The target is a lectin from Pseudomonadota.

Target sequence: MTNTLTPGQSLSKTQSIRSNNNGYELVLQEDGNLVLYRTIDMKALWASGTNGKAASRVIMQGDGNLVLYGYENHCSNPLWSSNTADHPSSYLILQDDGNLVIYYPKDPTWSSNTAS

Starting nanobody, numbered sequentially along the chain: QVQLQESGGGLVQAGGSLRLSCAASERLSSNYVMGWFRQGPGKEREFAAAINWGGYRAYYADSVKGRFTISRDNDKNTVYLQMNSLKPDDTAVYYCAAMRLKVGYSATDENNYKYWGQGTQVTVSS

Predicted structure:
Amino acid sequence: MTNTLTPGQSLSKTQSIRSNNNGYELVLQEDGNLVLYRTIDMKALWASGTNGKAASRVIMQGDGNLVLYGYENHCSNPLWSSNTADHPSSYLILQDDGNLVIYYPKDPTWSSNTAS
Amino acid sequence: QVQLQESGGGLVQAGGSLRLSCAASERLSSNYVMGWFRQGPGKEREFAAAINWGGYRAYYADSVKGRFTISRDNDKNTVYLQMNSLKPDDTAVYYCAAMRLKVGYSATDENNYKYWGQGTQVTVSS
């Protein structure tokens, strides 16, 4: 059990990520809903609202978009997204404070200054 | 309007087992949570177990964990509570309840449950 999805990682139905303190869980449910729970009392804190849809997986894409895909007619189709494309190498983290955040790592800390 | 009907209660010796059933009057949508609550003599009603109709795992009160198992049968619109290793302290009226999964709602809070059965008596003798 991990607390992140890095680029290219996904959750299939019944799979989840959990905060490091185990206080929160993001699960892709069998019914197709992506739900963030507080684990002590099963309080739903956030949901994608995709229950009843033919969800396949949610993927943290390399373009920075977190996308929940369904599968119909031999094709993947988006059911929900964070709408955060154009942010390459972003990652999703479920924090110990219960916040679900996509971070974009764009601030350089050093450069050779060799760009032409 | 959802109607819930419990069955399977009765008298059982300590250490025995019972299986409660809760039939819903219609197919529930995937966004419902089904719960069992119980009220012992002279006590407040308390949470026992819940299962998300949409396929999230079951959750149990500490007092019943390891002894009770909640399950569902979507084809029959029915939730079950398998109660093993029963103790006299498990004597209670057991209520089946349903709530809609909503942001901000805890599955252990009885005030979040809109639909309630009439209850079935379980009596565990020593």

Every structure described here, and every gain, loss or tie, is a computational prediction rather than a measurement.

## Round 1: Y56P

The binder's Y56, in CDR2, lay against target strand residues V27 and Q29. With Y56P, the design ranked better than the start and became the running best.

P56 rested on target E30, and the binder's G55 gained a backbone hydrogen bond to that residue. Binder R57 now reached target T14 and V27 and no longer sat near the like-charged target R18. Proline restricts the backbone, so it may have settled CDR2 into a shape that suited its neighbours.

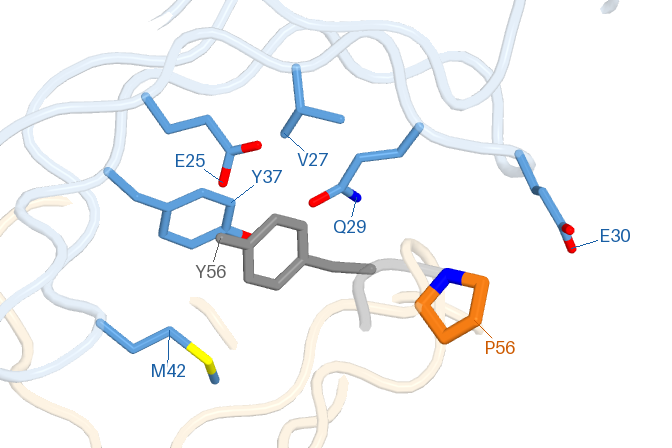
Y56P near target V27, Q29 and E30, with the old side chain gray, the new one orange and target residues blue. Only one of the repeated predictions is pictured each time, with dashes for its possible hydrogen bonds; a bond that most other predictions lack is treated as absent in the text.

## Round 2: Y105W/S106D

In CDR3, Y105 only grazed target M42, K43 and A44, while S106 hydrogen-bonded to target D41. Y105W/S106D scored far below the running best.

No reliable binding arrangement emerged. An aspartate beside target D41 would bring negative charges together, a plausible cause, although the bulkier tryptophan may also have contributed.

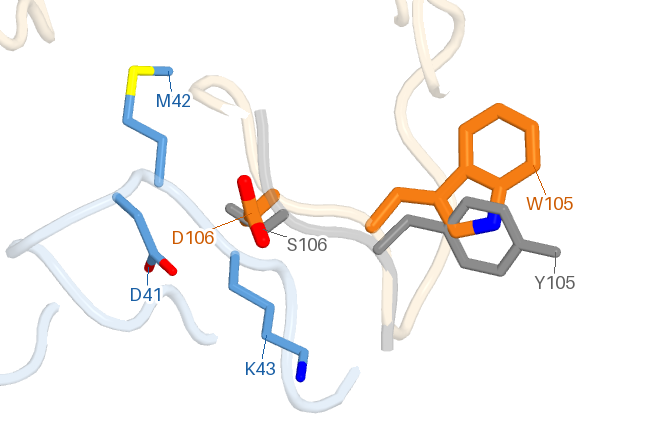
Y105W/S106D with target D41, M42 and K43.

## Round 3: G54P

The backbone of G54, in CDR2, hydrogen-bonded to the backbone of target loop residues E30 and D31. G54P ranked worse.

P54 touched target Q29 and D31 without those bonds, and binder S30 and G55 also lost hydrogen bonds to the loop. Proline has no amide hydrogen and cannot adopt many of glycine's conformations, which probably spoiled the fit.

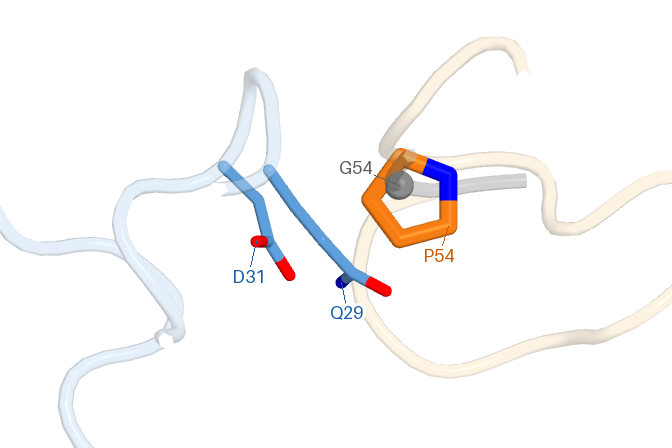
G54P beside target Q29 and D31.

## Round 4: G104Q/S106D

G104, in CDR3, formed a backbone hydrogen bond with target strand residue A44, and S106 bonded to target D41. The G104Q/S106D variant fell far below the running best.

Its placement on the target was uncertain. Sharing S106D with round 2 strengthened the suspicion of charge repulsion, but glutamine could also have crowded the backbone pairing.

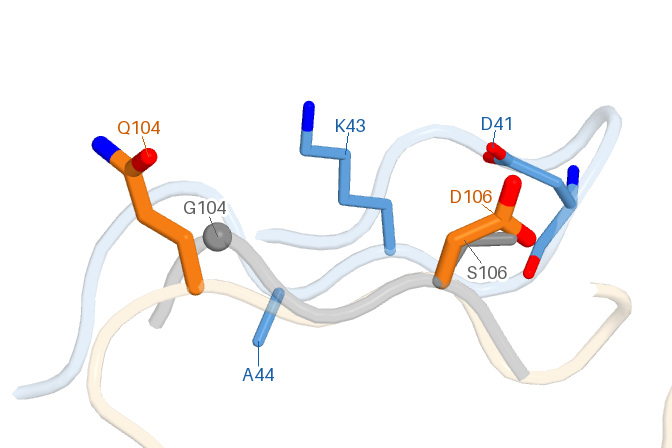
G104Q/S106D laid onto the earlier design's pose, with target D41, K43 and A44.

## Round 5: I51P/Y59M

In CDR2, I51 brushed target M42, and Y59 covered target T39, I40 and M42. Together, I51P/Y59M ranked worse.

P51 made no lasting contact, M59 kept only target M42, and binder N52 lost its hydrogen bonds to target Q29 and Y37. Proline may have distorted the start of CDR2, or methionine may have covered the target loop less well than a ring.

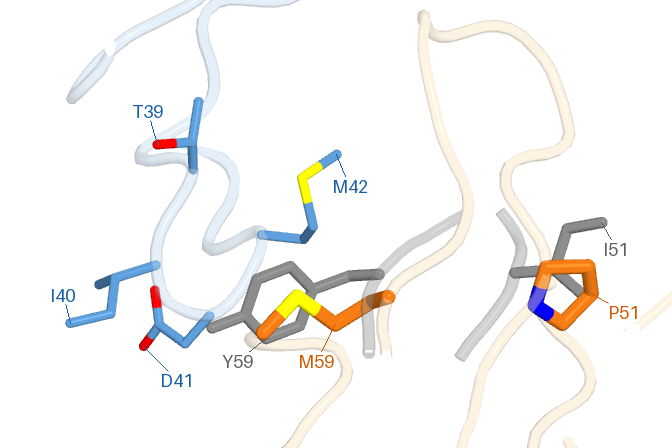
I51P/Y59M near target T39, I40, D41 and M42.

## Round 6: G55A/S106N

The binder's G55 made a backbone hydrogen bond with target E30, and S106 bonded to target D41. G55A/S106N scored far below the running best.

A55 touched target Q29 and N106 lay against target D41 and K43, but neither retained its hydrogen bond. Binder G54 also lost its bond to target D31. Both positions may need very small residues, though their effects could not be separated.

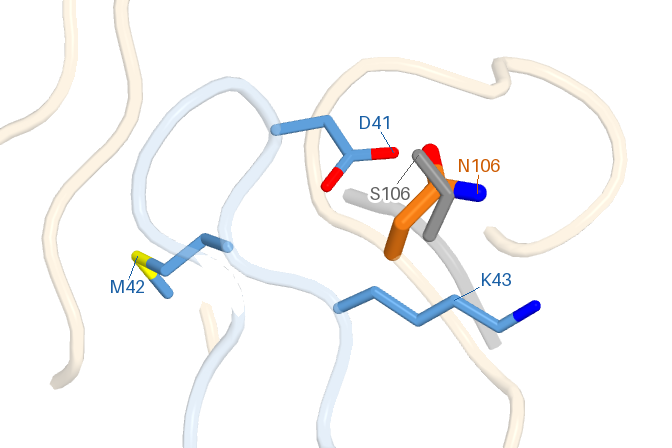
S106N with target D41, M42 and K43.

## Round 7: S30L/G104S

S30, in CDR1, hydrogen-bonded to target D31, while G104 paired with the backbone of target A44. The design carrying S30L/G104S ranked far worse.

L30 still touched target D31, but leucine has no hydroxyl to offer an aspartate. S104 kept the backbone bond, whereas binder G55 lost its bond to target E30. The missing polar contacts may explain part of the drop, and strain from replacing glycine was also possible.

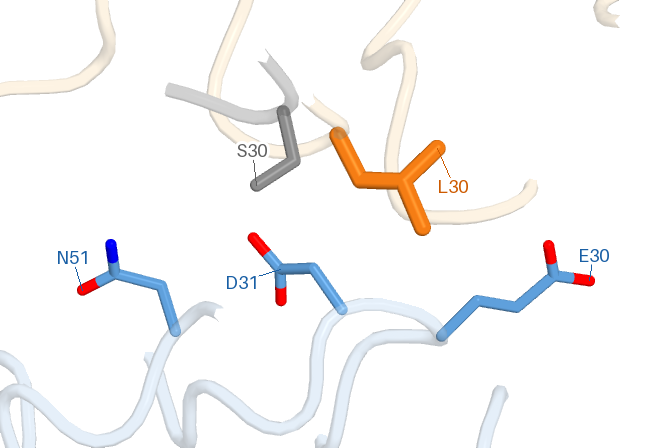
S30L near target E30, D31 and N51.

## Round 8: V33P

V33, in CDR1, sat against target M42. Introducing V33P put the design below the running best.

P33 had no persistent target contact. In CDR2, G54 lost its backbone bonds to target E30 and D31, and N52 its bond to target Q29. This suggested that proline disturbed the neighbouring loop as well as removing a hydrophobic contact.

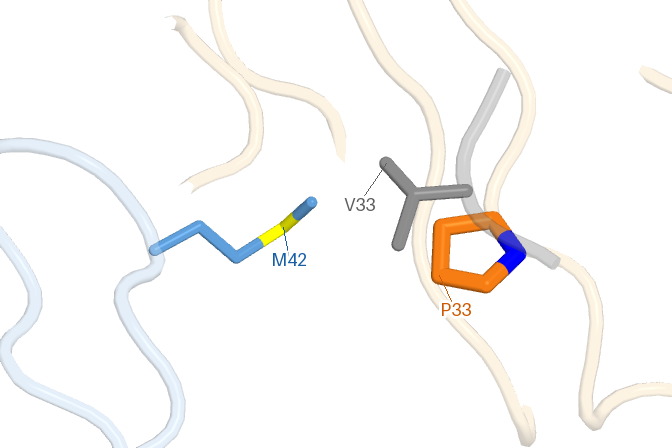
V33P beside target M42.

## Round 9: V103P/S106A

In CDR3, V103 lay on target strand residues L45 and W46, and S106 bonded to target D41. V103P/S106A ranked worse.

P103 retained only target W46. A106 touched target D41 and K43 but lacked serine's hydrogen-bonding hydroxyl. Either the reduced hydrophobic coverage or the missing bond could have been responsible.

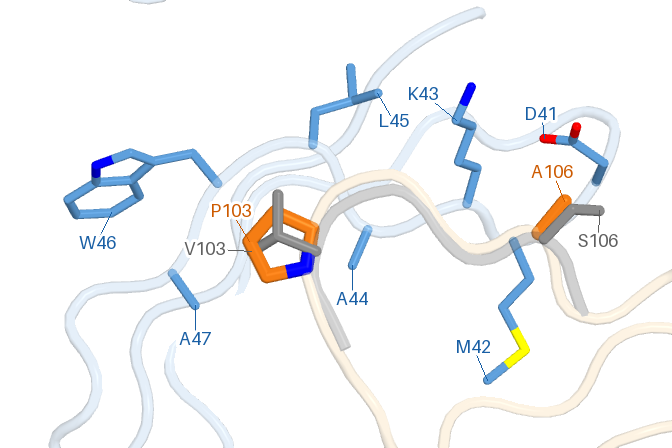
V103P/S106A along target residues D41 to A47.

## Round 10: G55R

The binder's G55 contacted target E30 through its backbone. G55R scored below the running best.

R55 formed a salt bridge with target E25 and touched target Q29, but lost the backbone bond. Both it and binder R57 lay near the positive target R18, and binder S30 and N52 lost hydrogen bonds. The salt bridge apparently did not make up for disturbing the glycine's fit.

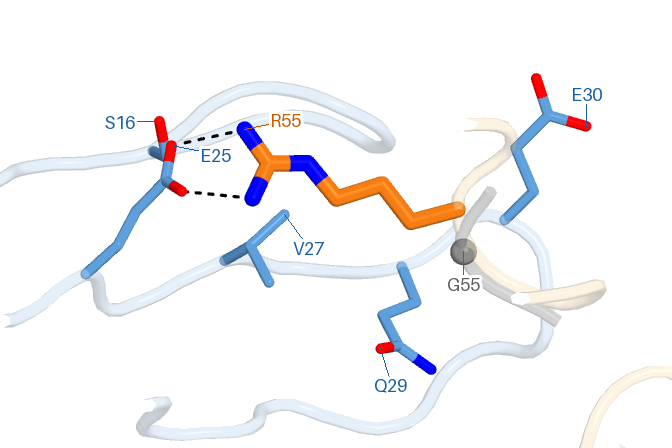
G55R with target S16, E25, V27, Q29 and E30.

## Round 11: R57S

R57, in CDR2, formed a salt bridge with target E25, bonded to the backbone of target T14 and leaned on target V27. On its own, R57S ranked worse.

S57 scarcely reached target E25, V27 and M42, and binder G55 lost its bond to target E30. Arginine's length and positive charge probably both mattered on this strand surface.

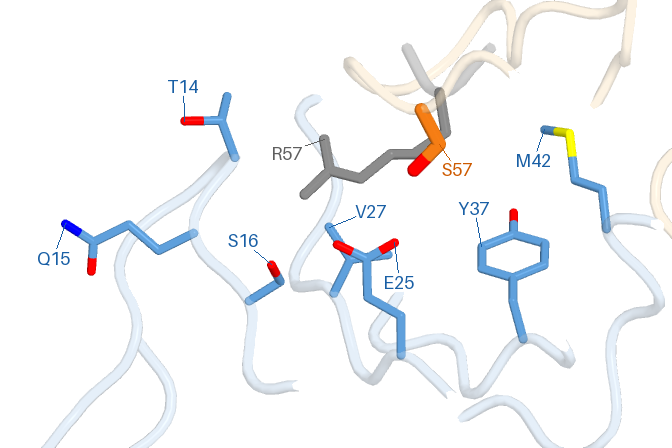
R57S near target T14, S16, E25 and V27.

## Round 12: S30T/T108G

The binder's S30 hydrogen-bonded to target D31, and T108, in CDR3, rested on target D41. S30T/T108G landed far below the running best.

T30 touched target D31 without the hydrogen bond, G108 made little contact with target D41, and binder G55 lost its bond to target E30. Threonine's extra methyl may have misplaced the hydroxyl, while glycine may have loosened CDR3.

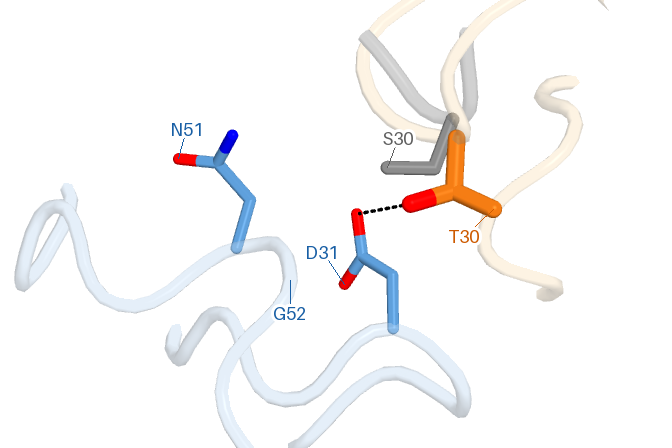
S30T with target D31, N51 and G52.

## Round 13: A107N/T108V

In CDR3, A107 made a backbone bond to target D41 and touched target M42, while T108 lay against target D41. The pair A107N/T108V ranked worse.

Both new residues kept those contacts, so the local picture did not explain the result. Elsewhere, binder V33, R57 and Y59 lost contacts with target M42, T14 and T39, respectively, hinting at a shift across the interface.

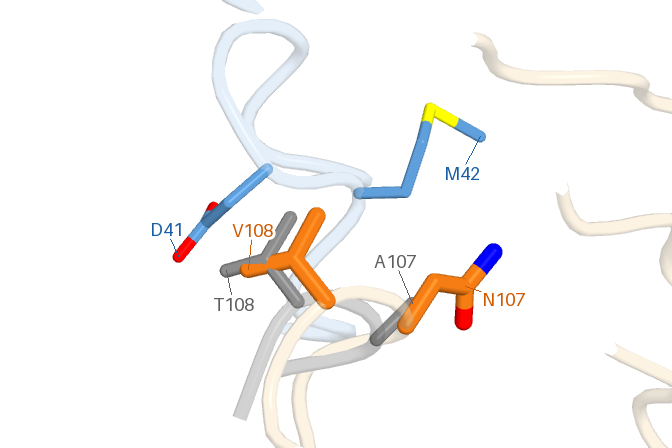
A107N/T108V beside target D41 and M42.

## Round 14: Y59H/G104P

The binder's Y59 covered target T39, I40 and M42, and G104 bonded to the backbone of target A44. Y59H/G104P scored far below the running best.

The binder could not be placed with confidence. Proline at 104 may have prevented backbone pairing with the target strand, but this round alone could not clear the histidine.

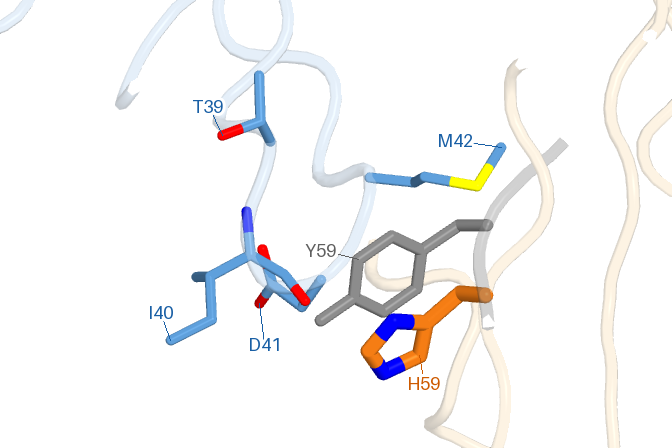
Y59H with target T39, I40, D41 and M42.

## Round 15: Y59H/V103I

The binder's Y59 lay over target T39, I40 and M42, and V103 over target L45 and W46. Y59H/V103I ranked better, and both mutations entered the running best.

H59 hydrogen-bonded to the backbone of target T39 and I40 and touched target I40, D41 and M42. I103 extended its coverage to target A44. A compact polar ring plausibly suited the loop's exposed backbone, and a larger hydrophobic group the strand, though neither was tested alone. Histidine's presence here pointed to G104P as the main problem in round 14.

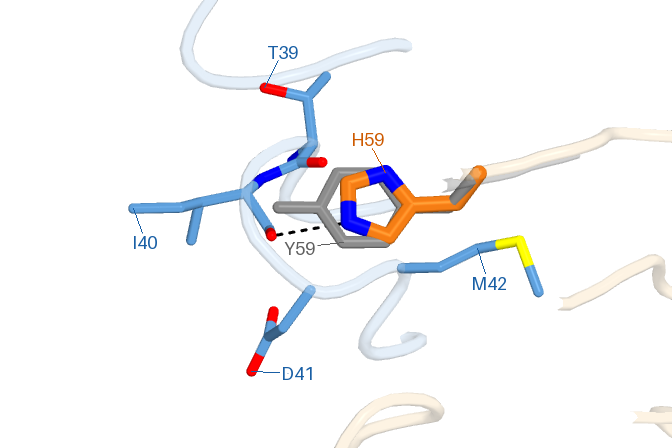
Y59H beside target T39, I40, D41 and M42.

## Round 16: L28T/N52I

L28, in CDR1, had no regular target contact, while N52, in CDR2, hydrogen-bonded to target Q29 and Y37. L28T/N52I scored above the running best and replaced it.

T28 likewise made no steady contact, and I52 nestled against target Y37 and M42. Binder V33 lost contact with target M42, and H59 with target T39 and D41. Hydrophobic packing between an aromatic ring and a methionine may have outweighed the lost bonds, but an indirect effect of L28T remained possible.

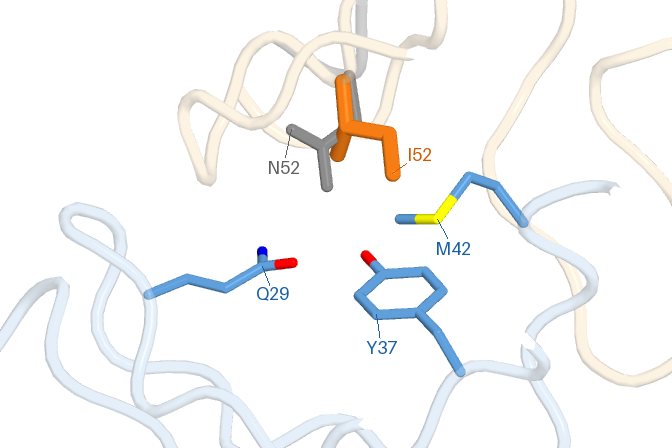
N52I with target Q29, Y37 and M42.

## Round 17: I103V/Y105R

The binder's I103 covered target A44, L45 and W46, while Y105 only skimmed target M42, K43 and A44. I103V/Y105R ranked about level with the running best and was not adopted.

V103 gave up target A44, and R105 bonded to that residue backbone to backbone, which needs no particular side chain. The mutations may have offset each other, or both may have mattered little.

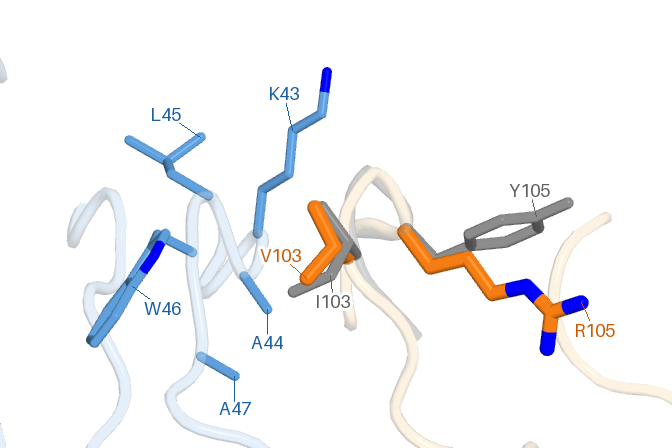
I103V/Y105R along target residues K43 to A47.

## Round 18: G55L

The binder's G55 still held its backbone bond to target E30. With G55L, the design ranked worse.

L55 reached target V27 and Y37 but lost that bond, and binder S30 and G54 lost their bonds to target D31. Alanine, arginine and leucine had all removed the bond to target E30, suggesting that this turn depended on glycine's backbone freedom.

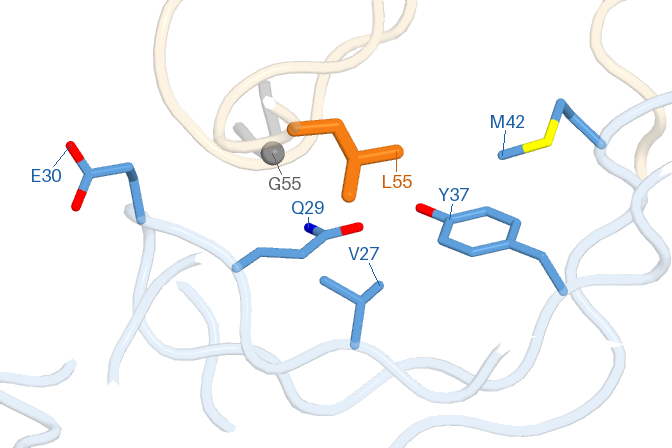
G55L near target V27, Q29, E30, Y37 and M42.

## What this target wants

The best design came from round 16 and carried L28T/N52I/Y56P/Y59H/V103I. It ranked far better than the start, with a confidently predicted interface.

Final sequence: QVQLQESGGGLVQAGGSLRLSCAASERTSSNYVMGWFRQGPGKEREFAAAIIWGGPRAHYADSVKGRFTISRDNDKNTVYLQMNSLKPDDTAVYYCAAMRLKIGYSATDENNYKYWGQGTQVTVSS

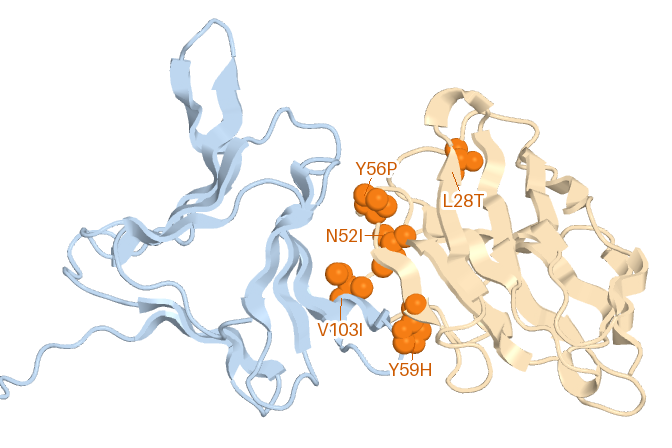
The final complex, with the target pale blue, the binder pale orange and side chains that differ from the start as orange spheres.

At the target's E30 and D31 loop, the predictions favor a close backbone fit from binder G54 and G55, followed by P56. Binder S30 supplied a small hydrogen-bonding side chain for target D31, and framework R72 a salt bridge to target E30. A long, positive residue was preferred at binder position 57, where arginine paired with target E25 and, in the final model, bonded to target S16.

Hydrophobic side chains were favored on the target's strands: binder I52 against Y37 and M42, L101 against Y37, and isoleucine or valine at 103 against L45 and W46. Binder H59 offered a polar ring to the backbone of target I40. In CDR3, the best designs kept G104 paired with target A44, and the small S106, A107 and T108 around target D41.

The predictions argue against side chains at binder position 55, shortening R57, and proline at 33 or 54. More tentatively, since these mutations came only in pairs, they disfavor replacing S30, G104 or S106, especially with an acid facing target D41. New side-chain contacts tended not to pay when they cost the backbone bonds already holding the binder's loops to the target.